The target is Knr4/Smi1-like domain-containing protein.

Target sequence: MVAVMNEAFGPAERFRPVKAESWREIEEWAGLELPHDYKQFVDGYGDAVVFRHLCIAHPEGSEPLLKVMQEERQIFLAHVEGVFDKAPGESSGLGRFLPWAYHNFNGDLCLLVPPSADEPEWTVAVAFRQCPEVQIFPGGLVDFLRALTRREFPRGWPQVGFEWESVEGSPLI

Starting binder: GKVTMQNPYRYRKLIHKYDVYVDVEPLPNGDFKLYLLVNGKLIIIIVPKKGDDDKQLDELEKKLKEAQ

Here is the predicted structure of the unmutated complex.
């Protein structure tokens, strides 16, 4: 997995592995274990903007990942409640989605989609802030990011190559 | 290192606070042209590949307040 990330994105310019207790705090709150490829990506590339417009949070970063997850999930659930009918079975699965990144300019939200009976692997969703749509992307987090290096961006996202820039003033120097 | 957006956390709070609709147009020189719609008013800004995000965000917030 690290070799795949280095091949796709180049070596991490700032490797700051997340402390185990920070991951445990998040996983206890979420009630599930996060996928390994996501944790590895955060260790190497978190608390930064990638592709010039995708903000990636880190548990110990400028805005801690747990806070981002909690705040953005509330916004997401309010957004989908206002768009989709309140059918009981339809909305219950959406509450398990975990925010992990967002588009700097338009505010679209990237979520990790936990495994389910119909999909045994973790996948990625994008919730479009400005229209009533949530799009599920096939494959895991690294597959999603690799597709971006091939210019396969969600609708309305600028088509740019991979670049990495730390958030200004990041405590992860 | 290159700077795309120095304070993305602050920017995100602004677009939610003022319920801003945003369209992004990449320009040939690498800058982004943003079309911001708030309360029926259109605000156009250029986000350079490098720049002082805090100053730009202060100016943006002032424009958003004026558009209320």
């Amino acid at each position: 997995m690290v070799a795949v990330m280095n091949e796709a994105f180049g070596p991490a310019e700032r490797f700051r592995p997340v402390k185990a207790e920070s991951w445990r705090e998040i996983e206890e709150w979420a009630g599930l274990e996060l996928p390994h490829d996501y944790k590895q990506f955060v260790d190497g590339y978190g608390d930064a903007v990638v592709f010039r417009h995708l903000c990636i949070a880190h548990p110990e970063g400028s805005e801690p990942l747990l806070k981002v997850m909690q705040e953005e999930r509330q916004i997401f659930l309010a957004h989908v409640e206002g768009v989709f009918d309140k059918a009981p079975g339809e909305s219950s699965g959406l509450g398990r989605f975990l925010p992990w990144a967002y588009h700097n300019f338009n505010g679209d939200l990237c979520l990790l989609v936990p495994p389910s009976a119909d999909e045994p692997e973790w996948t990625v969703a994008v919730a479009f802030r400005q229209c009533p749509e949530v799009q599920i992307f096939p494959g895991g987090l690294v597959d999603f990011l690799r597709a971006l290096t091939r210019r396969e961006f969600p609708r309305g996202w600028p088509q740019v190559g991979f670049e990495w820039e730390s958030v200004e003033g990041s405590p992860l120097i | 290192g290159k700077v795309t957006m120095q304070n993305p956390y602050r920017y995100r709070k602004l677009i939610h606070k003022y319920d801003v609709y945003v369209d992004v147009e990449p320009l040939p020189n690498g800058d982004f042209k943003l079309y911001l719609l708030v309360n029926g008013k259109l605000i156009i800004i250029i986000v350079p590949k490098k720049g002082d995000d805090d100053k730009q965000l202060d100016e943006l917030e002032k424009k958003l307040k004026e558009a209320q």

Every structure and binding effect described here is a computed estimate that only experiments could confirm.

## M5Q, G30S and K49R

What happens when the binder takes M5Q, G30S and K49R together? The design badly underperforms in silico, so the starting sequence remains the template for further swaps. Originally, Met5 rests against the target's Phe105, Gly30's backbone hydrogen-bonds to its Arg52, and Lys49 meets its Arg52 and Glu163. The variant cannot be placed reliably, leaving the cause unclear.

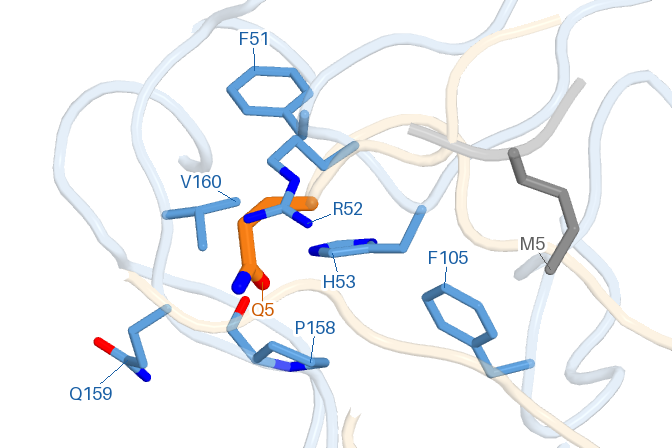
M5Q is overlaid on the earlier pose, with the old side chain gray, the new one orange and target residues, including Arg52 and Phe105, blue. Throughout, dashed lines are the polar contacts of just the one model drawn; only those that persist from model to model count as bonds in the text.

## V47F

Does a loop of the binder suit the larger side chain of V47F? The swap is predicted to impair binding and is dropped. Valine and phenylalanine both touch the target's Phe105, so the ring finds no new partner, while binder Phe32 loses contact with target His53.

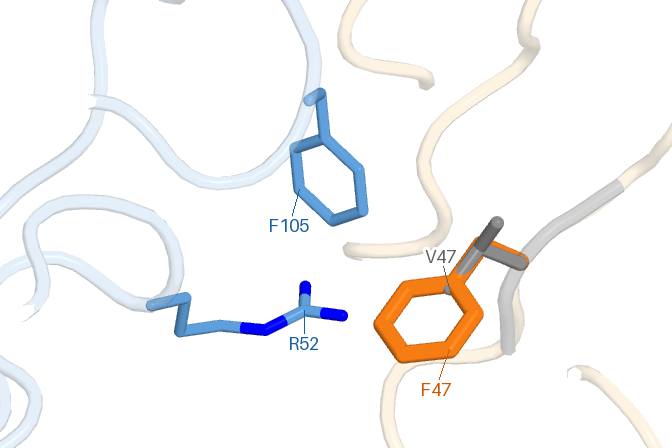
V47F is shown with target Arg52 and Phe105.

## R12K

Can lysine replace arginine in the binder's first helix, as in R12K? Predicted binding is essentially unchanged, and the template keeps Arg12. Lysine gives up the target's Gly107 but retains packing on Tyr102 and the salt bridge to Glu72, which may be what matters.

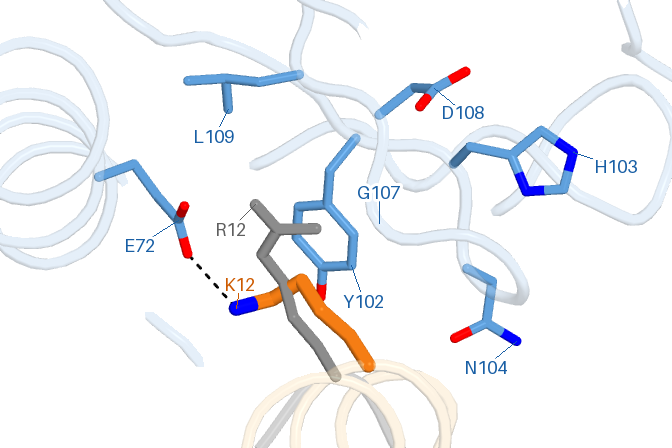
R12K appears among target Glu72, Tyr102 and Gly107.

## G1A, Q6L and V24Q

How do G1A, Q6L and V24Q fare? They are predicted to impair binding severely and are discarded. Binder position 1 has no steady contact, and Leu6 only grazes target Glu168. Polar Gln24 trades valine's packing on the target's Phe105 and Pro158 for a backbone hydrogen bond to Arg52, and the binder shifts. Lost hydrophobic packing is a plausible cause, though no swap is isolated.

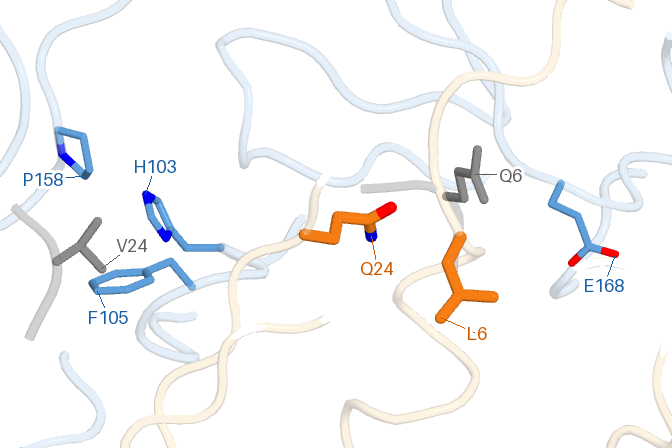
Q6L and V24Q are drawn with target Phe105, Pro158 and Glu168.

## K49P

What does K49P do in a binder loop? It outperforms the template in silico and takes its place. Proline surrenders lysine's packing on target Arg52 and salt bridge to Glu163. Elsewhere, binder Thr4 hydrogen-bonds to target Asn104, and binder Lys13 pairs with target Glu71. A stiffer loop might help, but the local contacts do not explain the gain.

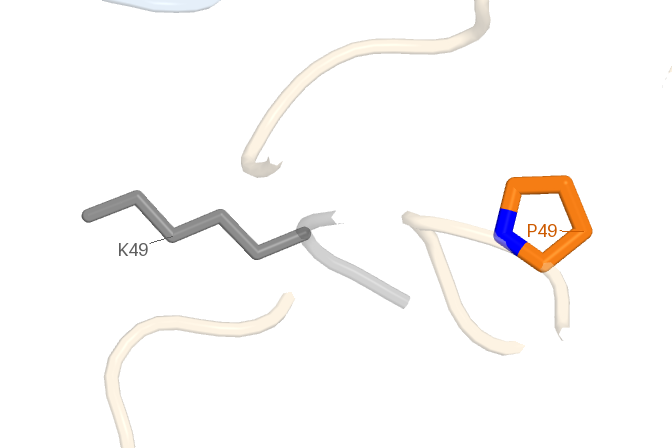
K49P is shown with the old binder overlaid on the new pose.

## Y11I

Is Y11I tolerated in the binder's first helix? It underperforms by a wide margin in silico, so Tyr11 stays. Isoleucine still touches the target's Asn104 and Phe105, but has no hydroxyl to hydrogen-bond with the Phe105 backbone. That bond, or the ring's flat shape, may help seat the helix.

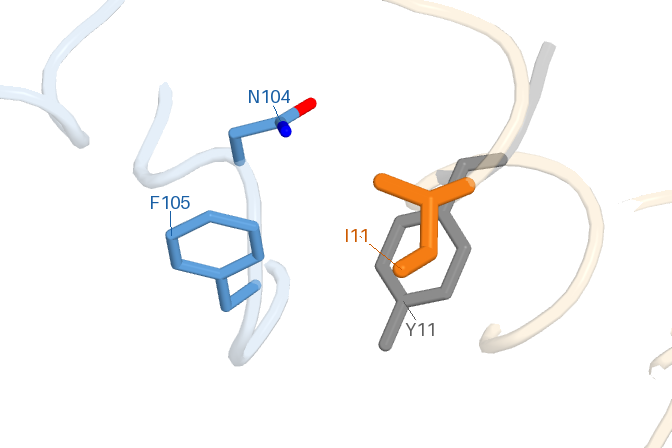
Y11I sits beside target Asn104 and Phe105.

## P8Y

What about P8Y, one turn earlier? This swap is predicted to improve binding and joins the template. Proline touches the target's Cys55 and Asn104; tyrosine keeps both and also reaches Val49 and Val167. The larger ring probably covers this mostly nonpolar patch more fully.

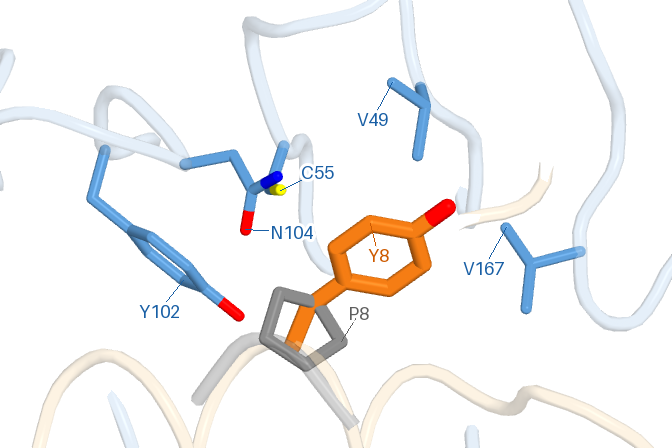
P8Y is shown with target Val49, Cys55, Asn104 and Val167.

## K50R

Does the loop swap K50R make a difference? The design ties with the template in silico and is not kept. Lysine only brushes the target's Glu165, whereas arginine packs against it and forms a salt bridge. Such pairs may add little when water competes for the charges.

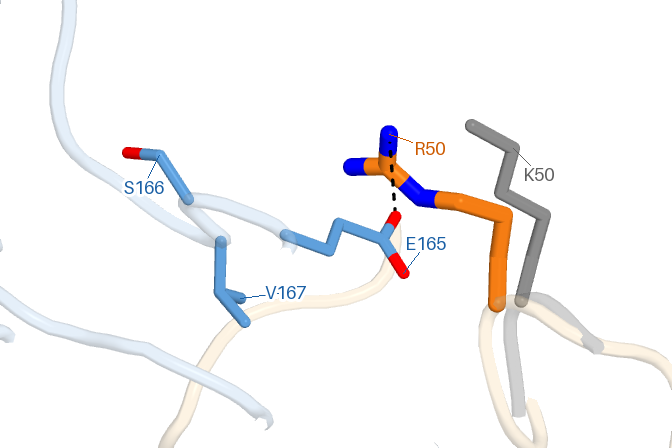
K50R appears near target Glu165, Ser166 and Val167.

## M5V, K13Y and I15T

How does the first helix respond to M5V, K13Y and I15T? Predicted binding is sharply impaired, and the template stands. Val5 keeps the target's Val167 but loses methionine's reach to Asp47 and Glu63. Tyr13 forfeits the salt bridge to target Glu71, and Thr15 exchanges packing on target Arg129 for a hydrogen bond to the Phe105 backbone. The binder also shifts, and any of these changes could contribute.

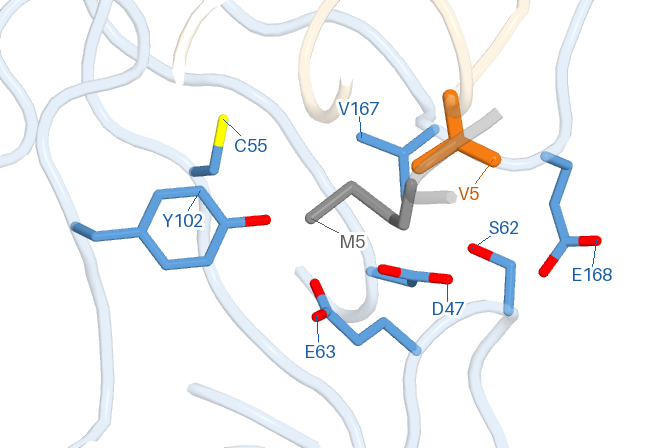
M5V is drawn with target Asp47, Glu63 and Val167.

## Y8F, K13I and K50Y

What comes of combining Y8F, K13I and K50Y? The design greatly underperforms in silico and is set aside. Phe8 keeps most of tyrosine's partners, and Tyr50 gains packing on the target's Val49 and Glu165. Ile13, however, cannot pair with target Glu71. Losing that bridge again is suggestive, but position 13 has not been changed alone.

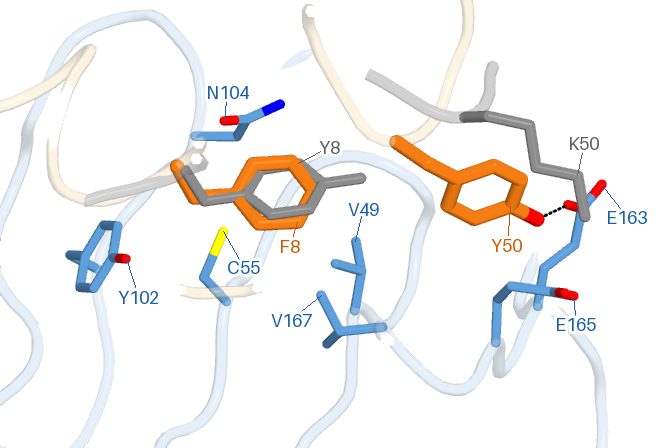
Y8F and K50Y appear with target Val49, Cys55 and Glu165.

## R12K, P49K and D52H

Where do R12K, P49K and D52H lead? Together they outperform in silico, giving a new template. Lys12 preserves the bridge to target Glu72, the restored Lys49 merely skims target Arg52 and Glu165, and position 52 has no steady partner. Binder Ile15 and His16 gain contacts. No single swap earns the credit, especially since R12K was neutral earlier and P49K reverses a favorable change.

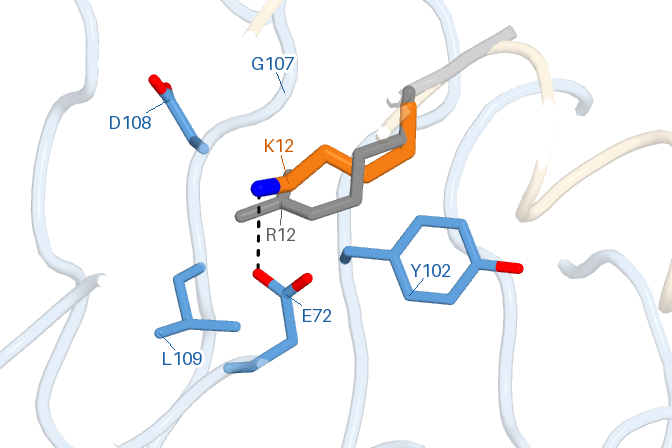
R12K is shown beside target Glu72, Tyr102 and Gly107.

## Y9G

What if Y9G removes a side chain from the first helix? It is predicted to impair binding, so Tyr9 remains. Tyrosine lies against the target's Glu63, Val68, Glu72 and Tyr102 and hydrogen-bonds to Glu71 and Glu72. Glycine retains only a backbone bond to Tyr102 and may also loosen the helix.

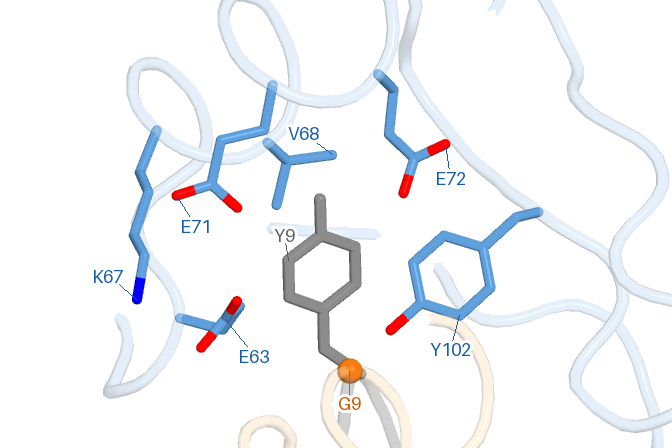
Y9G is drawn among target Glu63, Val68, Glu71, Glu72 and Tyr102.

## I15Y

How does I15Y fare further along that helix? It underperforms in silico and is dropped. Tyrosine keeps isoleucine's packing on the target's Asn106 and Arg129 and adds a hydrogen bond to the Phe105 backbone. Binder Tyr11 loses its own bond to that backbone, suggesting that the two tyrosines compete.

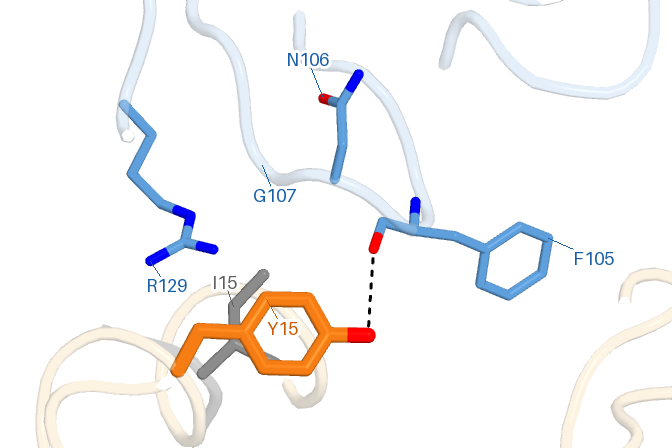
I15Y appears with target Phe105, Asn106 and Arg129.

## I15Y, V20T and K50R

Does I15Y behave differently alongside V20T and K50R? This combination is also predicted to impair binding, leaving the template unchanged. Tyr15 touches only the target's Phe105, and binder Tyr11 again loses its hydrogen bond. Thr20 preserves the backbone bond to target Arg129, while Arg50 lacks the bridge to target Glu165 that Lys50 makes in this template.

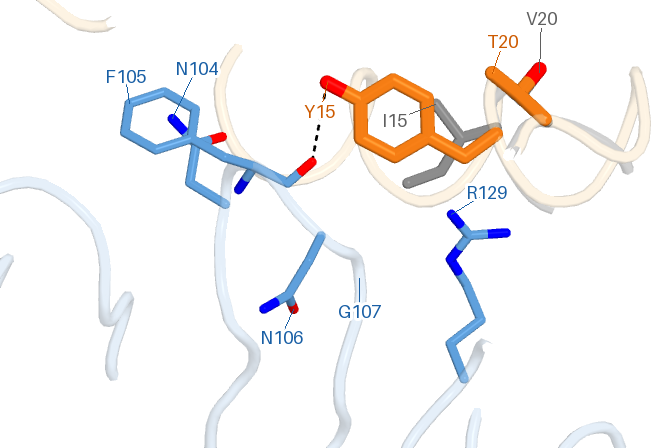
I15Y and V20T are shown with target Phe105, Asn106 and Arg129.

## Y9H

What does a different ring do in Y9H? The design performs about as well as the template in silico, and Tyr9 is retained. Histidine still touches the target's Glu63, Val68 and Tyr102, and hydrogen-bonds to Glu63 and Glu72. Unlike glycine, either polar ring seems to suit this acidic patch.

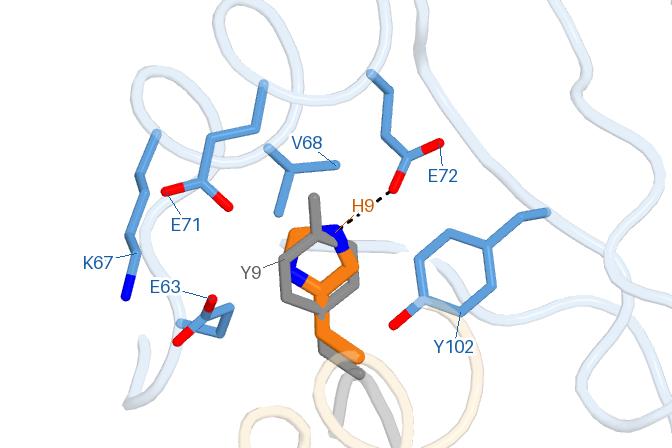
Y9H sits among target Glu63, Val68, Glu72 and Tyr102.

## Y8I, K12Q and V47T

What is the effect of Y8I, K12Q and V47T? They underperform in silico and are not carried forward. Ile8 misses the target's Val49 and Val167, neutral Gln12 loses the salt bridge to its Glu72, and Thr47 leaves its Phe105. Each loss could matter, but their shares cannot be separated.

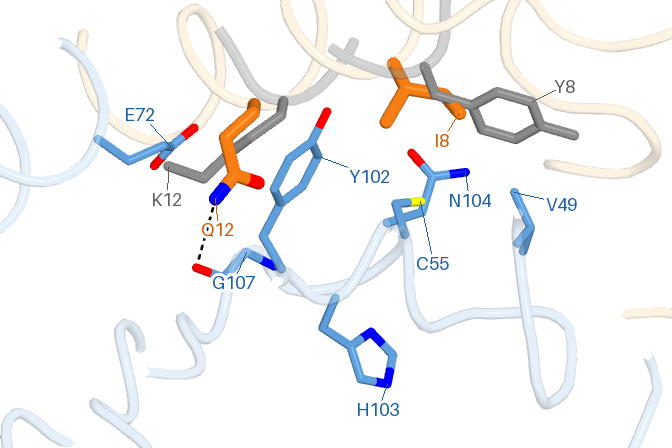
Y8I and K12Q are drawn with target Val49, Cys55, Glu72 and Tyr102.

## Y11Q, K50S and K63I

How do Y11Q, K50S and K63I compare with the template? They are predicted to impair binding, so it stays. Gln11 scarcely reaches the target's Asn104 and Phe105 and lacks tyrosine's hydrogen bond, while Ser50 loses the bridge to target Glu165. Either could contribute. Position 63, in the binder's second helix, has no steady target contact before or after.

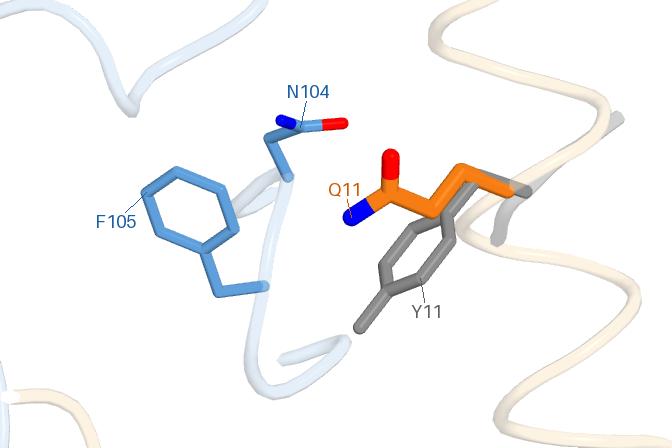
Y11Q is shown beside target Asn104 and Phe105.

## What the predictions favor

The best design carries P8Y, R12K and D52H, and it far outperforms the starting binder in silico, with a confidently modelled interface.

Final binder: GKVTMQNYYRYKKLIHKYDVYVDVEPLPNGDFKLYLLVNGKLIIIIVPKKGHDDKQLDELEKKLKEAQ

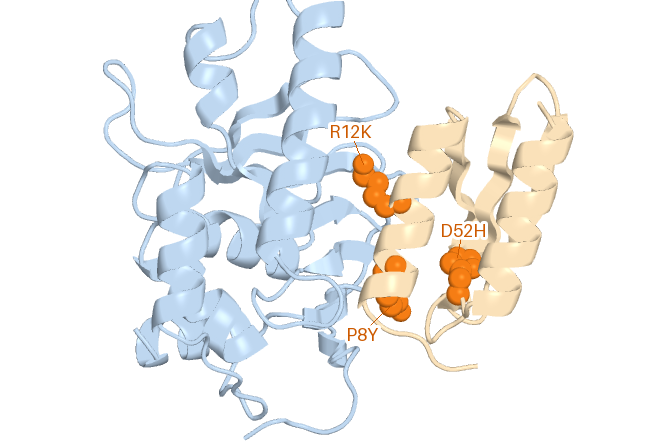
The final complex shows the target in pale blue and the binder in pale orange, with side chains changed from the start as orange spheres.

The predictions favor a binder whose first helix presents aromatic rings. Tyr8 covers the target's Val49, Cys55 and Val167, tyrosine or histidine at position 9 meets its acidic patch, and Tyr11 hydrogen-bonds to its Phe105 backbone. Lysine or arginine serves at position 12, opposite target Glu72. Combined swaps give weaker support to a long Met5, and to Lys13 and Lys50 facing the target's Glu71 and Glu165.

Beyond the helix, the binder's hydrophobic Val22, Val24, Phe32, Leu34 and Val47 surround target Phe105 in the model, and designs that make position 24 or 47 polar fare worse, though other swaps accompany both. The predictions discourage removing the rings at binder positions 9 and 11 or adding them at 15 and 47, where isoleucine and valine are preferred.